# Side-chain changes in a nanobody against an Xcc1710-like domain protein

Target, an Xcc1710-like domain-containing protein from Pseudomonadota: MKIDLDTTPDDHYRIDAYQGGLISINGEHYTSSLIISPGKVIPDWPPSVFTDLASQHIEQIIQLKPEIIILGTGQQLYFPAPELIARIFEFEIGFEVMDTGAACRCYNLLASDKRNVAAGLIMIQP

Starting nanobody: QVQLVESGGGLVQAEGSLRLSCLVSGDRFNYYAMGWYRQAPGKQREFVARIILDVLPKYADSVRGRFTISKDNSKKTLYLQMGSLQPEDTAVYYCRLLGLFSYWGQGTQVTVSS

In silico complex, binder last:
């Protein structure tokens, strides 16, 4: 199933659509996990599934110096180890975890509200 | 909207104890990180203690061993048990809930007399 999102023109990266195996951002298709922020898309983010997630992957997102991090865990919601959350909080960054579909929608909302949000999106499996 | 209301502050003599409470209204009490910060006159607000996922407490070096953070989920209340209080602990103490956004209480005054 493909979920089309609002594509109203904007001055930042927006997620156009998502489905199993695919995320579309500003007309471009991505087939691997990725990091998105208003000013940058980092493709080929290493975690293919939630259990791949480790501290170095979170550090990649932190390095963008966001105000807020959203973590999309794939098809289902999974909670990261407390130690990873503590790491984010030590930088005074807001944080929420959700399934990747919800993360796509939440990212778009916050980016449209001019927030400095970064989302790590683990790809939804086909 | 989330509201945070601190209580339990007051005047206490050095070496005394106080327990601060932070009552959380709204549906965000079980967010990932909650904590206490304090601000003394003429100083910047500083970290005191936090707890993550009910199990990972962390403390500022200046309070480690004297203060204990805890939660009661059924009462939607965060606590700070403060022991061996010193005049340097005098400050307004603020409760903080951090999730997608940061929420702060209005603060409660703690005054430690010498």
């Amino acid at each position: 199933m493909k979920i089309d999102l609002d594509t109203t023109p904007d001055d930042h990266y927006r997620i156009d659509a998502y489905q199993g195996g695919l995320i579309s951002i500003n007309g471009e298709h991505y087939t691997s996990s990725l990091i998105i922020s208003p000013g940058k898309v980092i493709p080929d983010w290493p975690p293919s599934v939630f259990t791949d997630l480790a501290s170095q992957h979170i550090e990649q997102i932190i390095q963008l110096k966001p105000e807020i991090i959203i973590l999309g865990t794939g098809q289902q919601l999974y909670f990261p180890a407390p130690e990873l959350i503590a790491r984010i909080f030590e930088f005074e960054i807001g944080f929420e975890v959700m399934d990747t579909g919800a993360a796509c929608r939440c990212y778009n909302l916050l980016a449209s509200d001019k927030r400095n949000v970064a989302a790590g999106l683990i790809m939804i499996q086909p | 909207q989330v509201q945070l209301v601190e209580s339990g502050g007051g005047l206490v003599q050095a070496e005394g104890s106080l327990r601060l409470s932070c009552l959380v209204s709204g549906d965000r009490f079980n967010y990932y990180a909650m904590g206490w910060y304090r601000q003394a006159p003429g100083k910047q607000r500083e970290f005191v203690a936090r707890i993550i996922l009910d199990v990972l407490p962390k403390y500022a070096d200046s309070v480690r061993g004297r203060f204990t953070i805890s939660k009661d989920n059924s009462k939607k209340t965060l606590y700070l048990q403060m022991g061996s209080l010193q005049p340097e602990d005098t400050a307004v103490y603020y409760c903080r809930l951090l999730g997608l956004f940061s929420y702060w209480g209005q603060g409660t005054q703690v005054t430690v007399s010498s």

The target site combines a helical face (Pro82, Ile85, Ala86, Phe89), a loop carrying Glu92, and a strand running from Gly94 to Val97. The binder's CDR2 meets the helix, CDR3 pairs with the strand, and CDR1 reaches both. Numbering is sequential along each chain and follows no antibody scheme. None of these binders has been made or assayed; structures and outcomes alike are computed.

## Step 1: Tyr31Phe

Binder Tyr31, in CDR1, only grazes target Glu96. With Phe there, computed binding goes up, and the variant becomes the running best. Phe31 has no lasting target contact, so the contacts do not explain the gain.

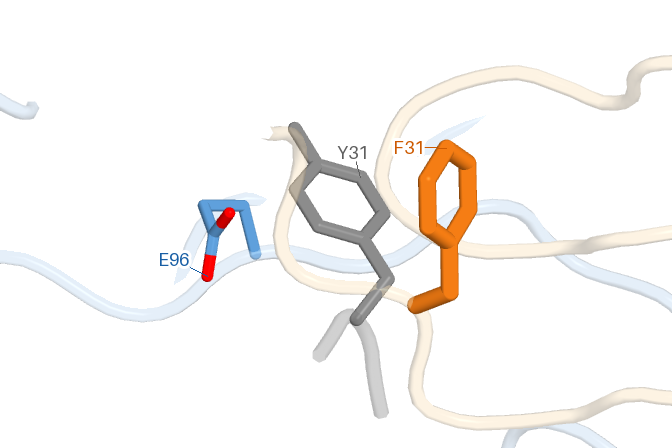
Tyr31Phe beside target Glu96, with the old side chain gray, the new one orange and target residues blue. The close-ups each come from a single predicted structure, whose polar contacts are dashed; the text counts only contacts that most of the models share.

## Step 2: Tyr32Ser, Ile52Thr, Gly99Ala, Phe101Thr

Binder Tyr32 spans target Ile85, Phe89, Phe95 and Glu96, and Ile52 covers target Ala86 and Phe89. In CDR3, Gly99 forms a backbone hydrogen bond with target Phe95, while Phe101 meets target Ile68, Leu110 and Arg115.

The variant is expected to be a weaker binder and is dropped. Thr52 touches more of the helix, but Ser32 keeps only target Phe89, Thr101 disengages, and CDR3 loses its backbone pairing. Lost aromatic surface and strand pairing probably both contribute.

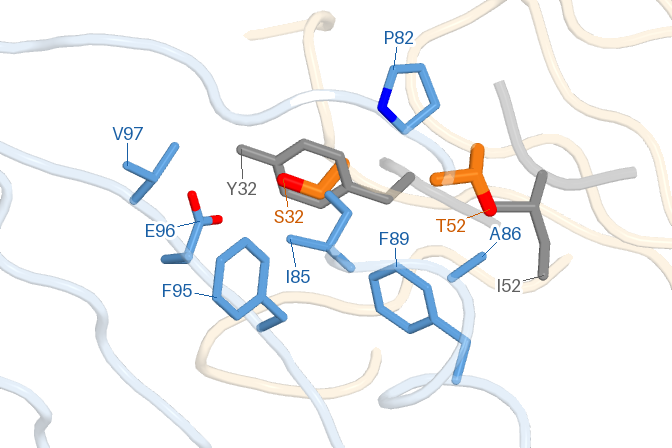
Tyr32Ser and Ile52Thr with target Pro82, Ile85, Phe89, Phe95 and Glu96.

## Step 3: Tyr32Phe, Leu53Met

Binder Tyr32 hydrogen-bonds to target Glu96 amid otherwise nonpolar partners, and CDR2 Leu53 rests on target Ile85. Computed binding goes up, and both changes are carried forward.

Phe32 gives up the hydrogen bond but adds target Phe79 and Val97, and Met53 extends to target Pro82. Binder Arg28 gains a salt bridge to target Glu96. Fuller coverage of the hydrophobic patch is a likely reason, though neither change is isolated.

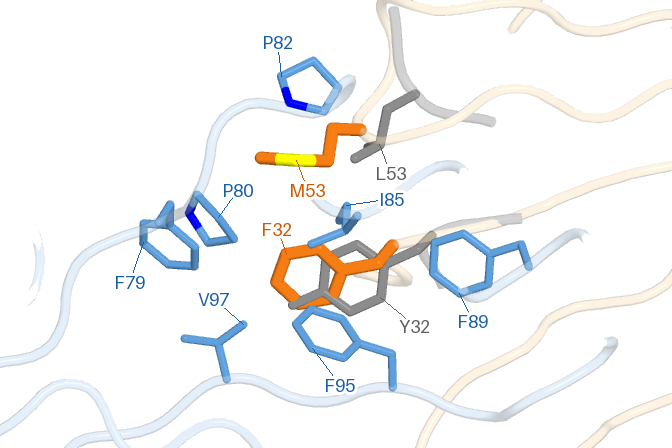
Tyr32Phe and Leu53Met with target Phe79, Pro82, Ile85, Phe89, Phe95 and Val97.

## Step 4: Arg50Phe, Gly99Asn

CDR2 Arg50 lies against target Phe89, hydrogen-bonds to its backbone and forms a salt bridge with target Glu92. Binder Gly99 pairs with target Phe95. Computed binding goes down sharply, and the running best stands.

Asn99 keeps the backbone bond, but Phe50 offers only nonpolar contact with target Phe89. Binder Tyr37 also loses its hydrogen bond to target Glu92, which may leave that carboxylate short of partners.

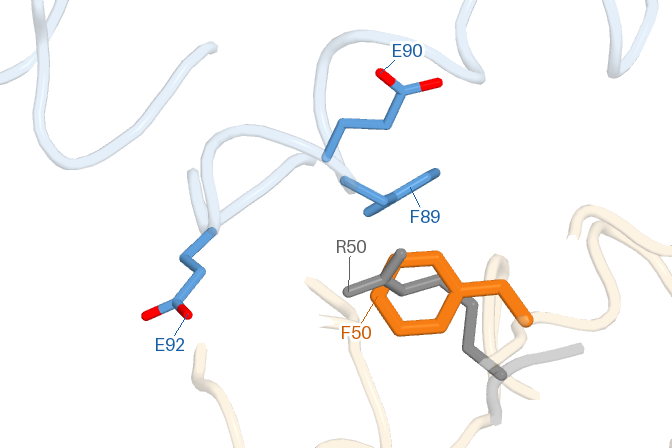
Arg50Phe with target Phe89, Glu90 and Glu92.

## Step 5: Arg28Asn, Met53Ser, Leu98Ile, Leu100Pro

Binder Arg28 pairs with target Glu96, Met53 and Leu98 lie on the target helix, and Leu100 meets target Ile70, Glu96 and Cys106. This variant is expected to be a much weaker binder and is discarded.

No reliable bound arrangement emerges. Proline lacks a backbone NH and could distort CDR3, while serine removes nonpolar surface, but the cause is unresolved.

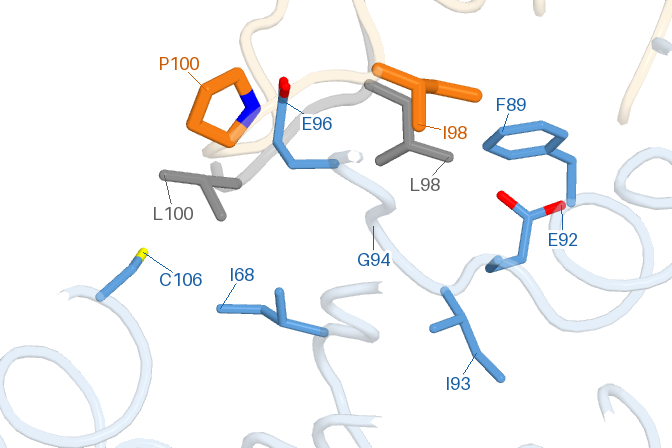
Leu100Pro and Leu98Ile, laid onto the earlier design's pose, near target Ile68, Phe89, Glu96 and Cys106.

## Step 6: Arg50Ile, Ile52Tyr

Binder Arg50 engages target Phe89 and Glu92, and Ile52 sits among target Pro82, Ile85, Ala86 and Phe89. Computed binding drops steeply, so neither change is kept. The binder cannot be placed with confidence; tyrosine may crowd the helix, and isoleucine cannot supply arginine's polar interactions.

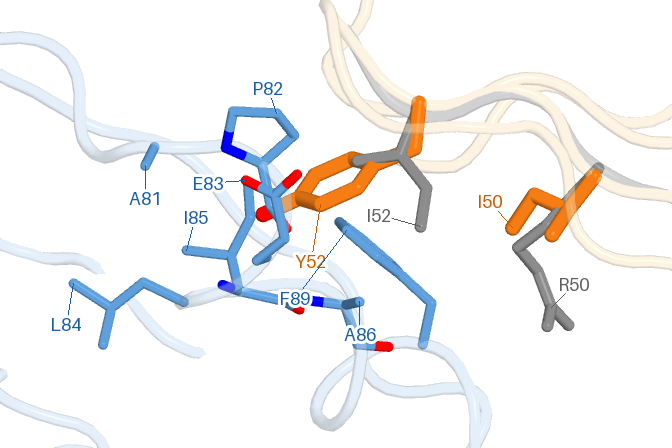
Ile52Tyr and Arg50Ile, laid onto the earlier design's pose, against target Pro82, Ile85, Ala86 and Phe89.

## Step 7: Arg28Glu, Ile52Val, Leu56Val, Phe101Leu

Binder Arg28 bridges to target Glu96, Ile52 covers the helix, Leu56 touches target Pro82 and Glu83, and Phe101 leans on target Arg115. The result is expected to be a weaker binder and is set aside.

Val56 keeps the same partners, Val52 retains target Ile85 and Ala86, and Glu28 and Leu101 make no stable contact. Reduced packing, perhaps with repulsion from target Glu96, could explain the loss.

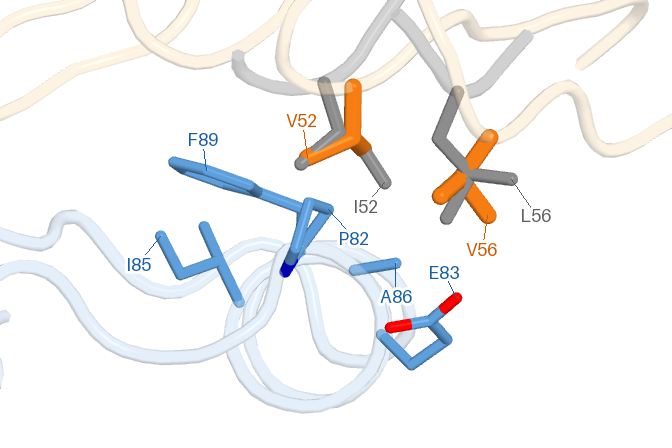
Ile52Val and Leu56Val with target Pro82, Glu83, Ile85, Ala86 and Phe89.

## Step 8: Arg96Pro, Gly99Ser

In CDR3, Arg96 forms a salt bridge with target Glu92, and Gly99 bonds to the backbone of target Phe95. Computed binding goes far down, and the pair is dropped. The complex has no dependable model. Proline removes the charge and may also deform the base of the loop, although Ser99 could contribute.

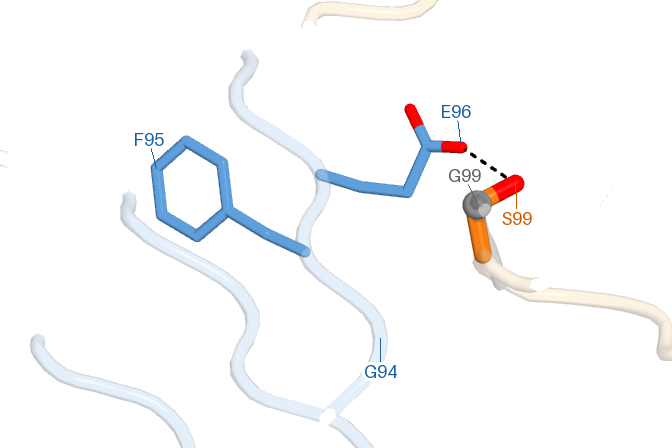
Gly99Ser beside target Gly94, Phe95 and Glu96.

## Step 9: Arg50Trp, Arg96Asn

Both binder arginines form salt bridges with target Glu92. Their replacement is expected to give a far weaker binder, and the running best holds. The binding geometry is uncertain, but removing positive charge around the acidic loop is a plausible cause, as is tryptophan's bulk.

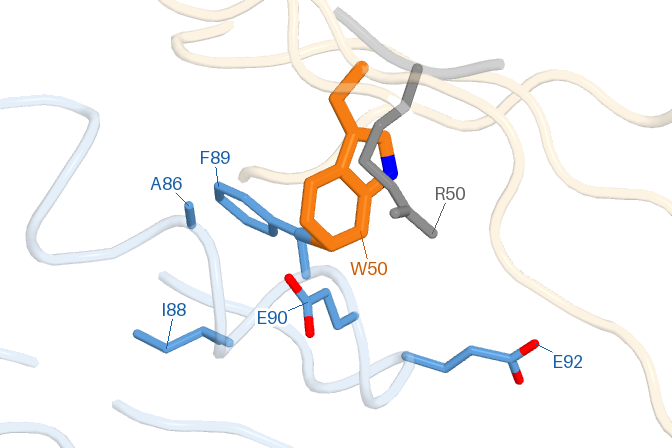
Arg50Trp with target Ala86, Phe89, Glu90 and Glu92.

## Step 10: Ile52Val

Binder Ile52 contacts target Pro82, Ile85, Ala86 and Phe89. With valine, computed binding stays about level, and the change is not adopted.

Val52 no longer reaches target Phe89 and binder Arg28 loses its salt bridge, while binder Leu100 gains a backbone bond to target Phe95. The losses and gains may offset each other.

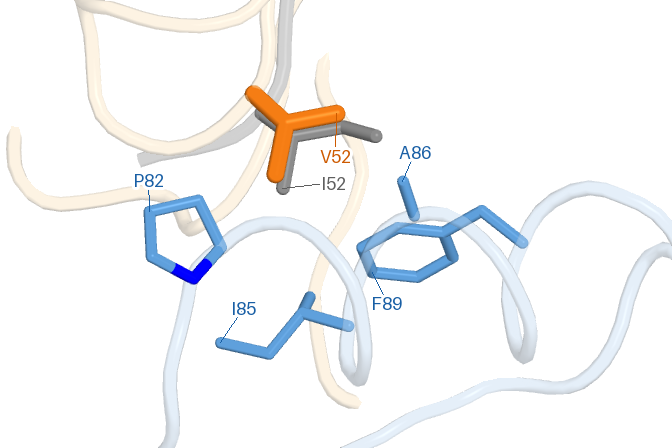
Ile52Val against target Pro82, Ile85, Ala86 and Phe89.

## Step 11: Arg28His

CDR1 Arg28 forms a salt bridge with target Glu96. The histidine variant is expected to bind about equally well, so the running best is unchanged. His28 has no persistent contact, suggesting that this salt bridge contributes little.

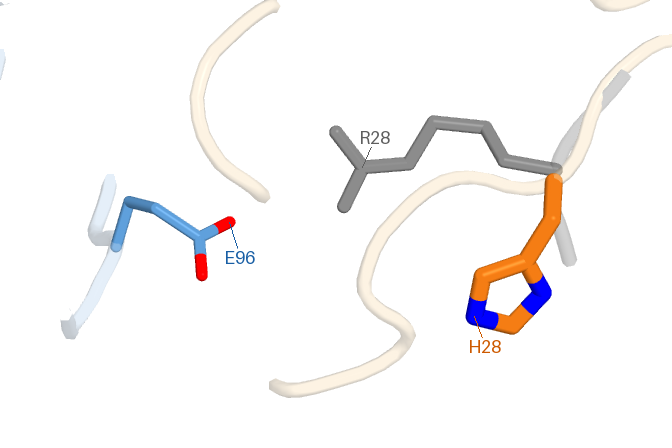
Arg28His near target Glu96.

## Step 12: Val55Thr, Arg96Asn

CDR2 Val55 rests on target Pro82, and binder Arg96 pairs with target Glu92. Computed binding goes down markedly, and both changes are rejected.

Thr55 only brushes the proline, Asn96 makes no stable contact, and binder Arg50 also loses its bridge to target Glu92. As in steps 8 and 9, losing Arg96 is a likely cause, though it is never changed alone.

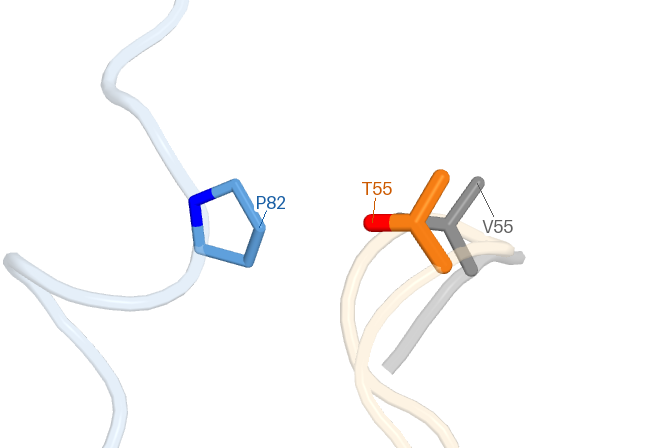
Val55Thr beside target Pro82.

## Step 13: Arg28Lys, Arg50Phe

Binder Arg28 pairs with target Glu96, and Arg50 engages target Phe89 and Glu92. A much weaker binder is expected, and the variant is not kept.

Lys28 disengages, and Phe50 touches only target Phe89. As in step 4, binder Tyr37 loses its bond to target Glu92 and binder Phe32 leaves target Ile85. Since position 28 tolerates histidine, Phe50 is the likelier cause, perhaps by disturbing its neighbours.

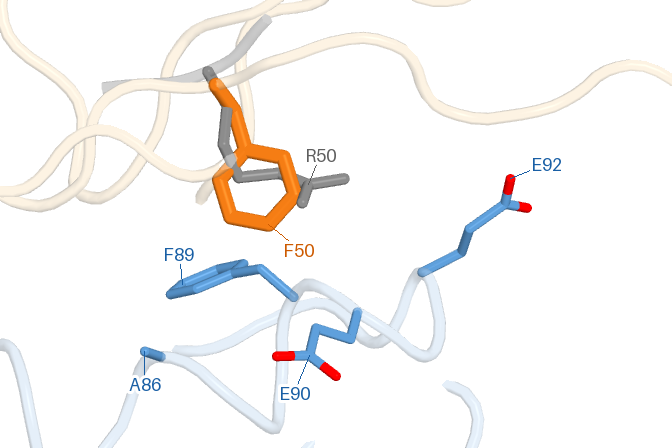
Arg50Phe with target Ala86, Phe89, Glu90 and Glu92.

## Step 14: Phe32Met, Lys58Arg, Gly99Arg, Leu100Phe

Binder Phe32 spans the patch between helix and strand, and Lys58 grazes target Ala86. In CDR3, Gly99 pairs with target Phe95, and Leu100 meets target Ile70, Glu96 and Cys106. Computed binding falls heavily, leaving the running best in place.

Arg99 keeps the backbone bond and adds a salt bridge to target Glu96, Phe100 reaches target Met98, and Arg58 remains marginal. Met32, however, loses target Phe79, Ile85 and Phe89, which may outweigh the additions.

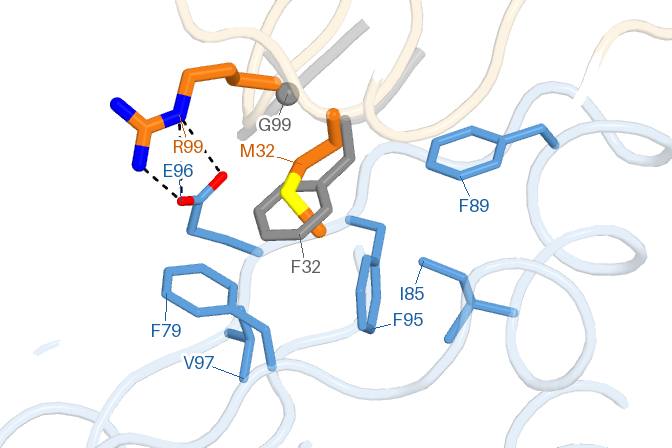
Phe32Met and Gly99Arg with target Phe79, Ile85, Phe89, Phe95, Glu96 and Val97.

## Step 15: Arg28Thr, Met34Ile, Ile52Val, Pro57Thr

Binder Arg28 bridges to target Glu96 and Ile52 covers the helix, while binder Met34 and Pro57 have no regular target contact. The variant is expected to be a much stronger binder and becomes the running best.

Of the new residues, only Val52 consistently touches the target. Binder Leu100 gains contact with target Ile68 and a backbone bond to target Phe95, while binder Arg50 loses its polar contacts. Step 10 shows similar shifts without benefit, so the contacts do not explain the gain. Ile34 or Thr57 might help shape the loops.

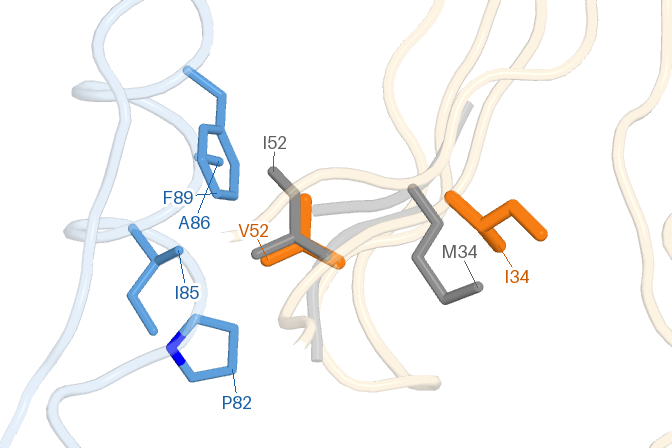
Ile52Val and Met34Ile with target Pro82, Ile85, Ala86 and Phe89.

## Step 16: Phe32Met, Leu56Trp, Lys58Met, Arg96Lys

Binder Phe32 covers the hydrophobic patch, Leu56 meets target Pro82 and Glu83, Lys58 grazes target Ala86, and Arg96 pairs with target Glu92. Computed binding goes down, and the changes are dropped.

Lys96 preserves the salt bridge, and Trp56 and Met58 add helix contacts. Met32 misses target Phe79, Glu96 and Val97, again suggesting that a flexible chain fills this patch less well than a ring.

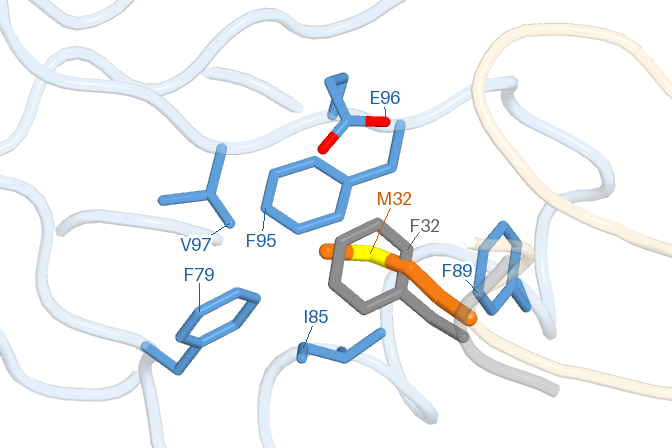
Phe32Met among target Phe79, Ile85, Phe89, Phe95, Glu96 and Val97.

## Step 17: Phe29Ser, Leu98Gln

CDR1 Phe29 has no lasting target contact, and CDR3 Leu98 lies on target Phe89. Computed binding goes up, and both changes are carried forward. Gln98 retains that contact and Ser29 gains none, so the contacts leave the improvement unexplained.

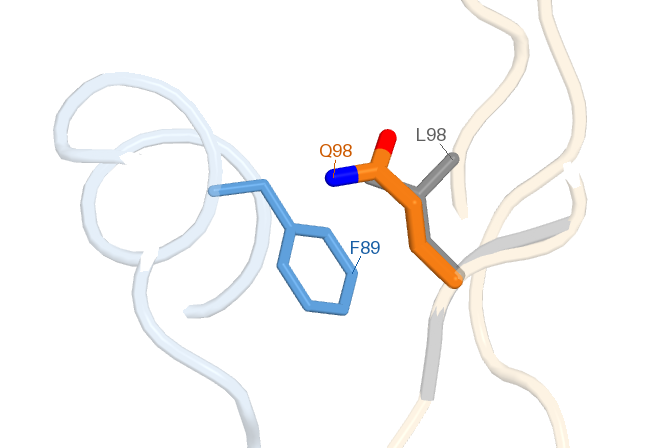
Leu98Gln against target Phe89.

## Step 18: Phe32Gln, Val52Ile, Lys58Gln, Gln98Leu

Binder Phe32 spans helix and strand, Val52 touches target Pro82, Ile85 and Ala86, Lys58 grazes target Ala86, and Gln98 meets target Phe89. This variant is expected to be a weaker binder and is not retained.

Ile52 and Leu98 keep the same partners, and Gln58 hydrogen-bonds to target Glu90. Gln32 holds only target Phe89 and Phe95, making lost hydrophobic coverage the likeliest explanation.

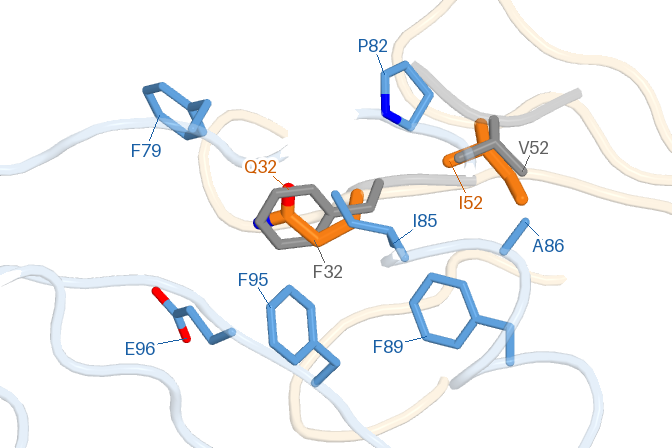
Phe32Gln and Val52Ile with target Phe79, Pro82, Ile85, Phe89 and Phe95.

## The final design and what the target favors

The best design comes from step 17 and is expected to be a much stronger binder than the start. It carries Arg28Thr, Phe29Ser, Tyr31Phe, Tyr32Phe, Met34Ile, Ile52Val, Leu53Met, Pro57Thr and Leu98Gln.

Final sequence: QVQLVESGGGLVQAEGSLRLSCLVSGDTSNFFAIGWYRQAPGKQREFVARIVMDVLTKYADSVRGRFTISKDNSKKTLYLQMGSLQPEDTAVYYCRLQGLFSYWGQGTQVTVSS

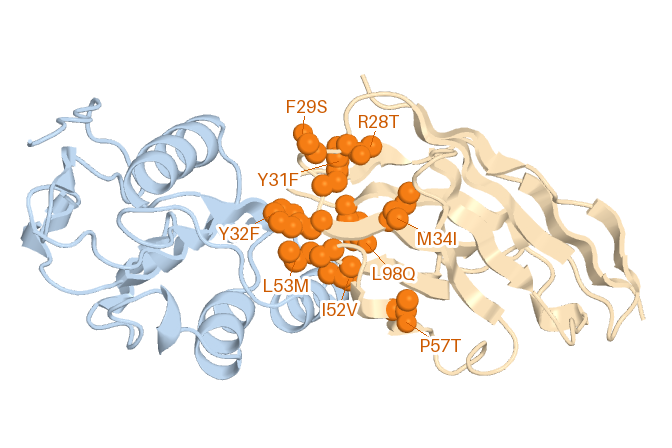
The final complex, with the target pale blue, the binder pale orange and side chains that differ from the start as orange spheres.

The predictions favor phenylalanine at binder position 32, spanning target Phe79, Ile85, Phe89, Phe95 and Val97. Against the target helix they favor moderate nonpolar side chains in CDR2: valine or isoleucine at 52, alongside Met53, Val55 and Leu56. Target Glu92 is best served by binder Arg96 and Tyr37, with binder Arg50 retained nearby even though its own salt bridge appears dispensable. In CDR3, the favored arrangement pairs the backbones of Gly99 and Leu100 with target Phe95 and sets Phe101 against target Ile68 and Arg115.

The predictions disfavor non-aromatic residues at binder position 32, hydrophobic replacements for Arg50, loss of charge at 96, proline at 96 or 100, and smaller residues at 101, although all of this evidence comes from combined changes. Salt bridges to target Glu96 appear to add little, whereas binder positions without direct contact are worth varying once the central contacts are in place.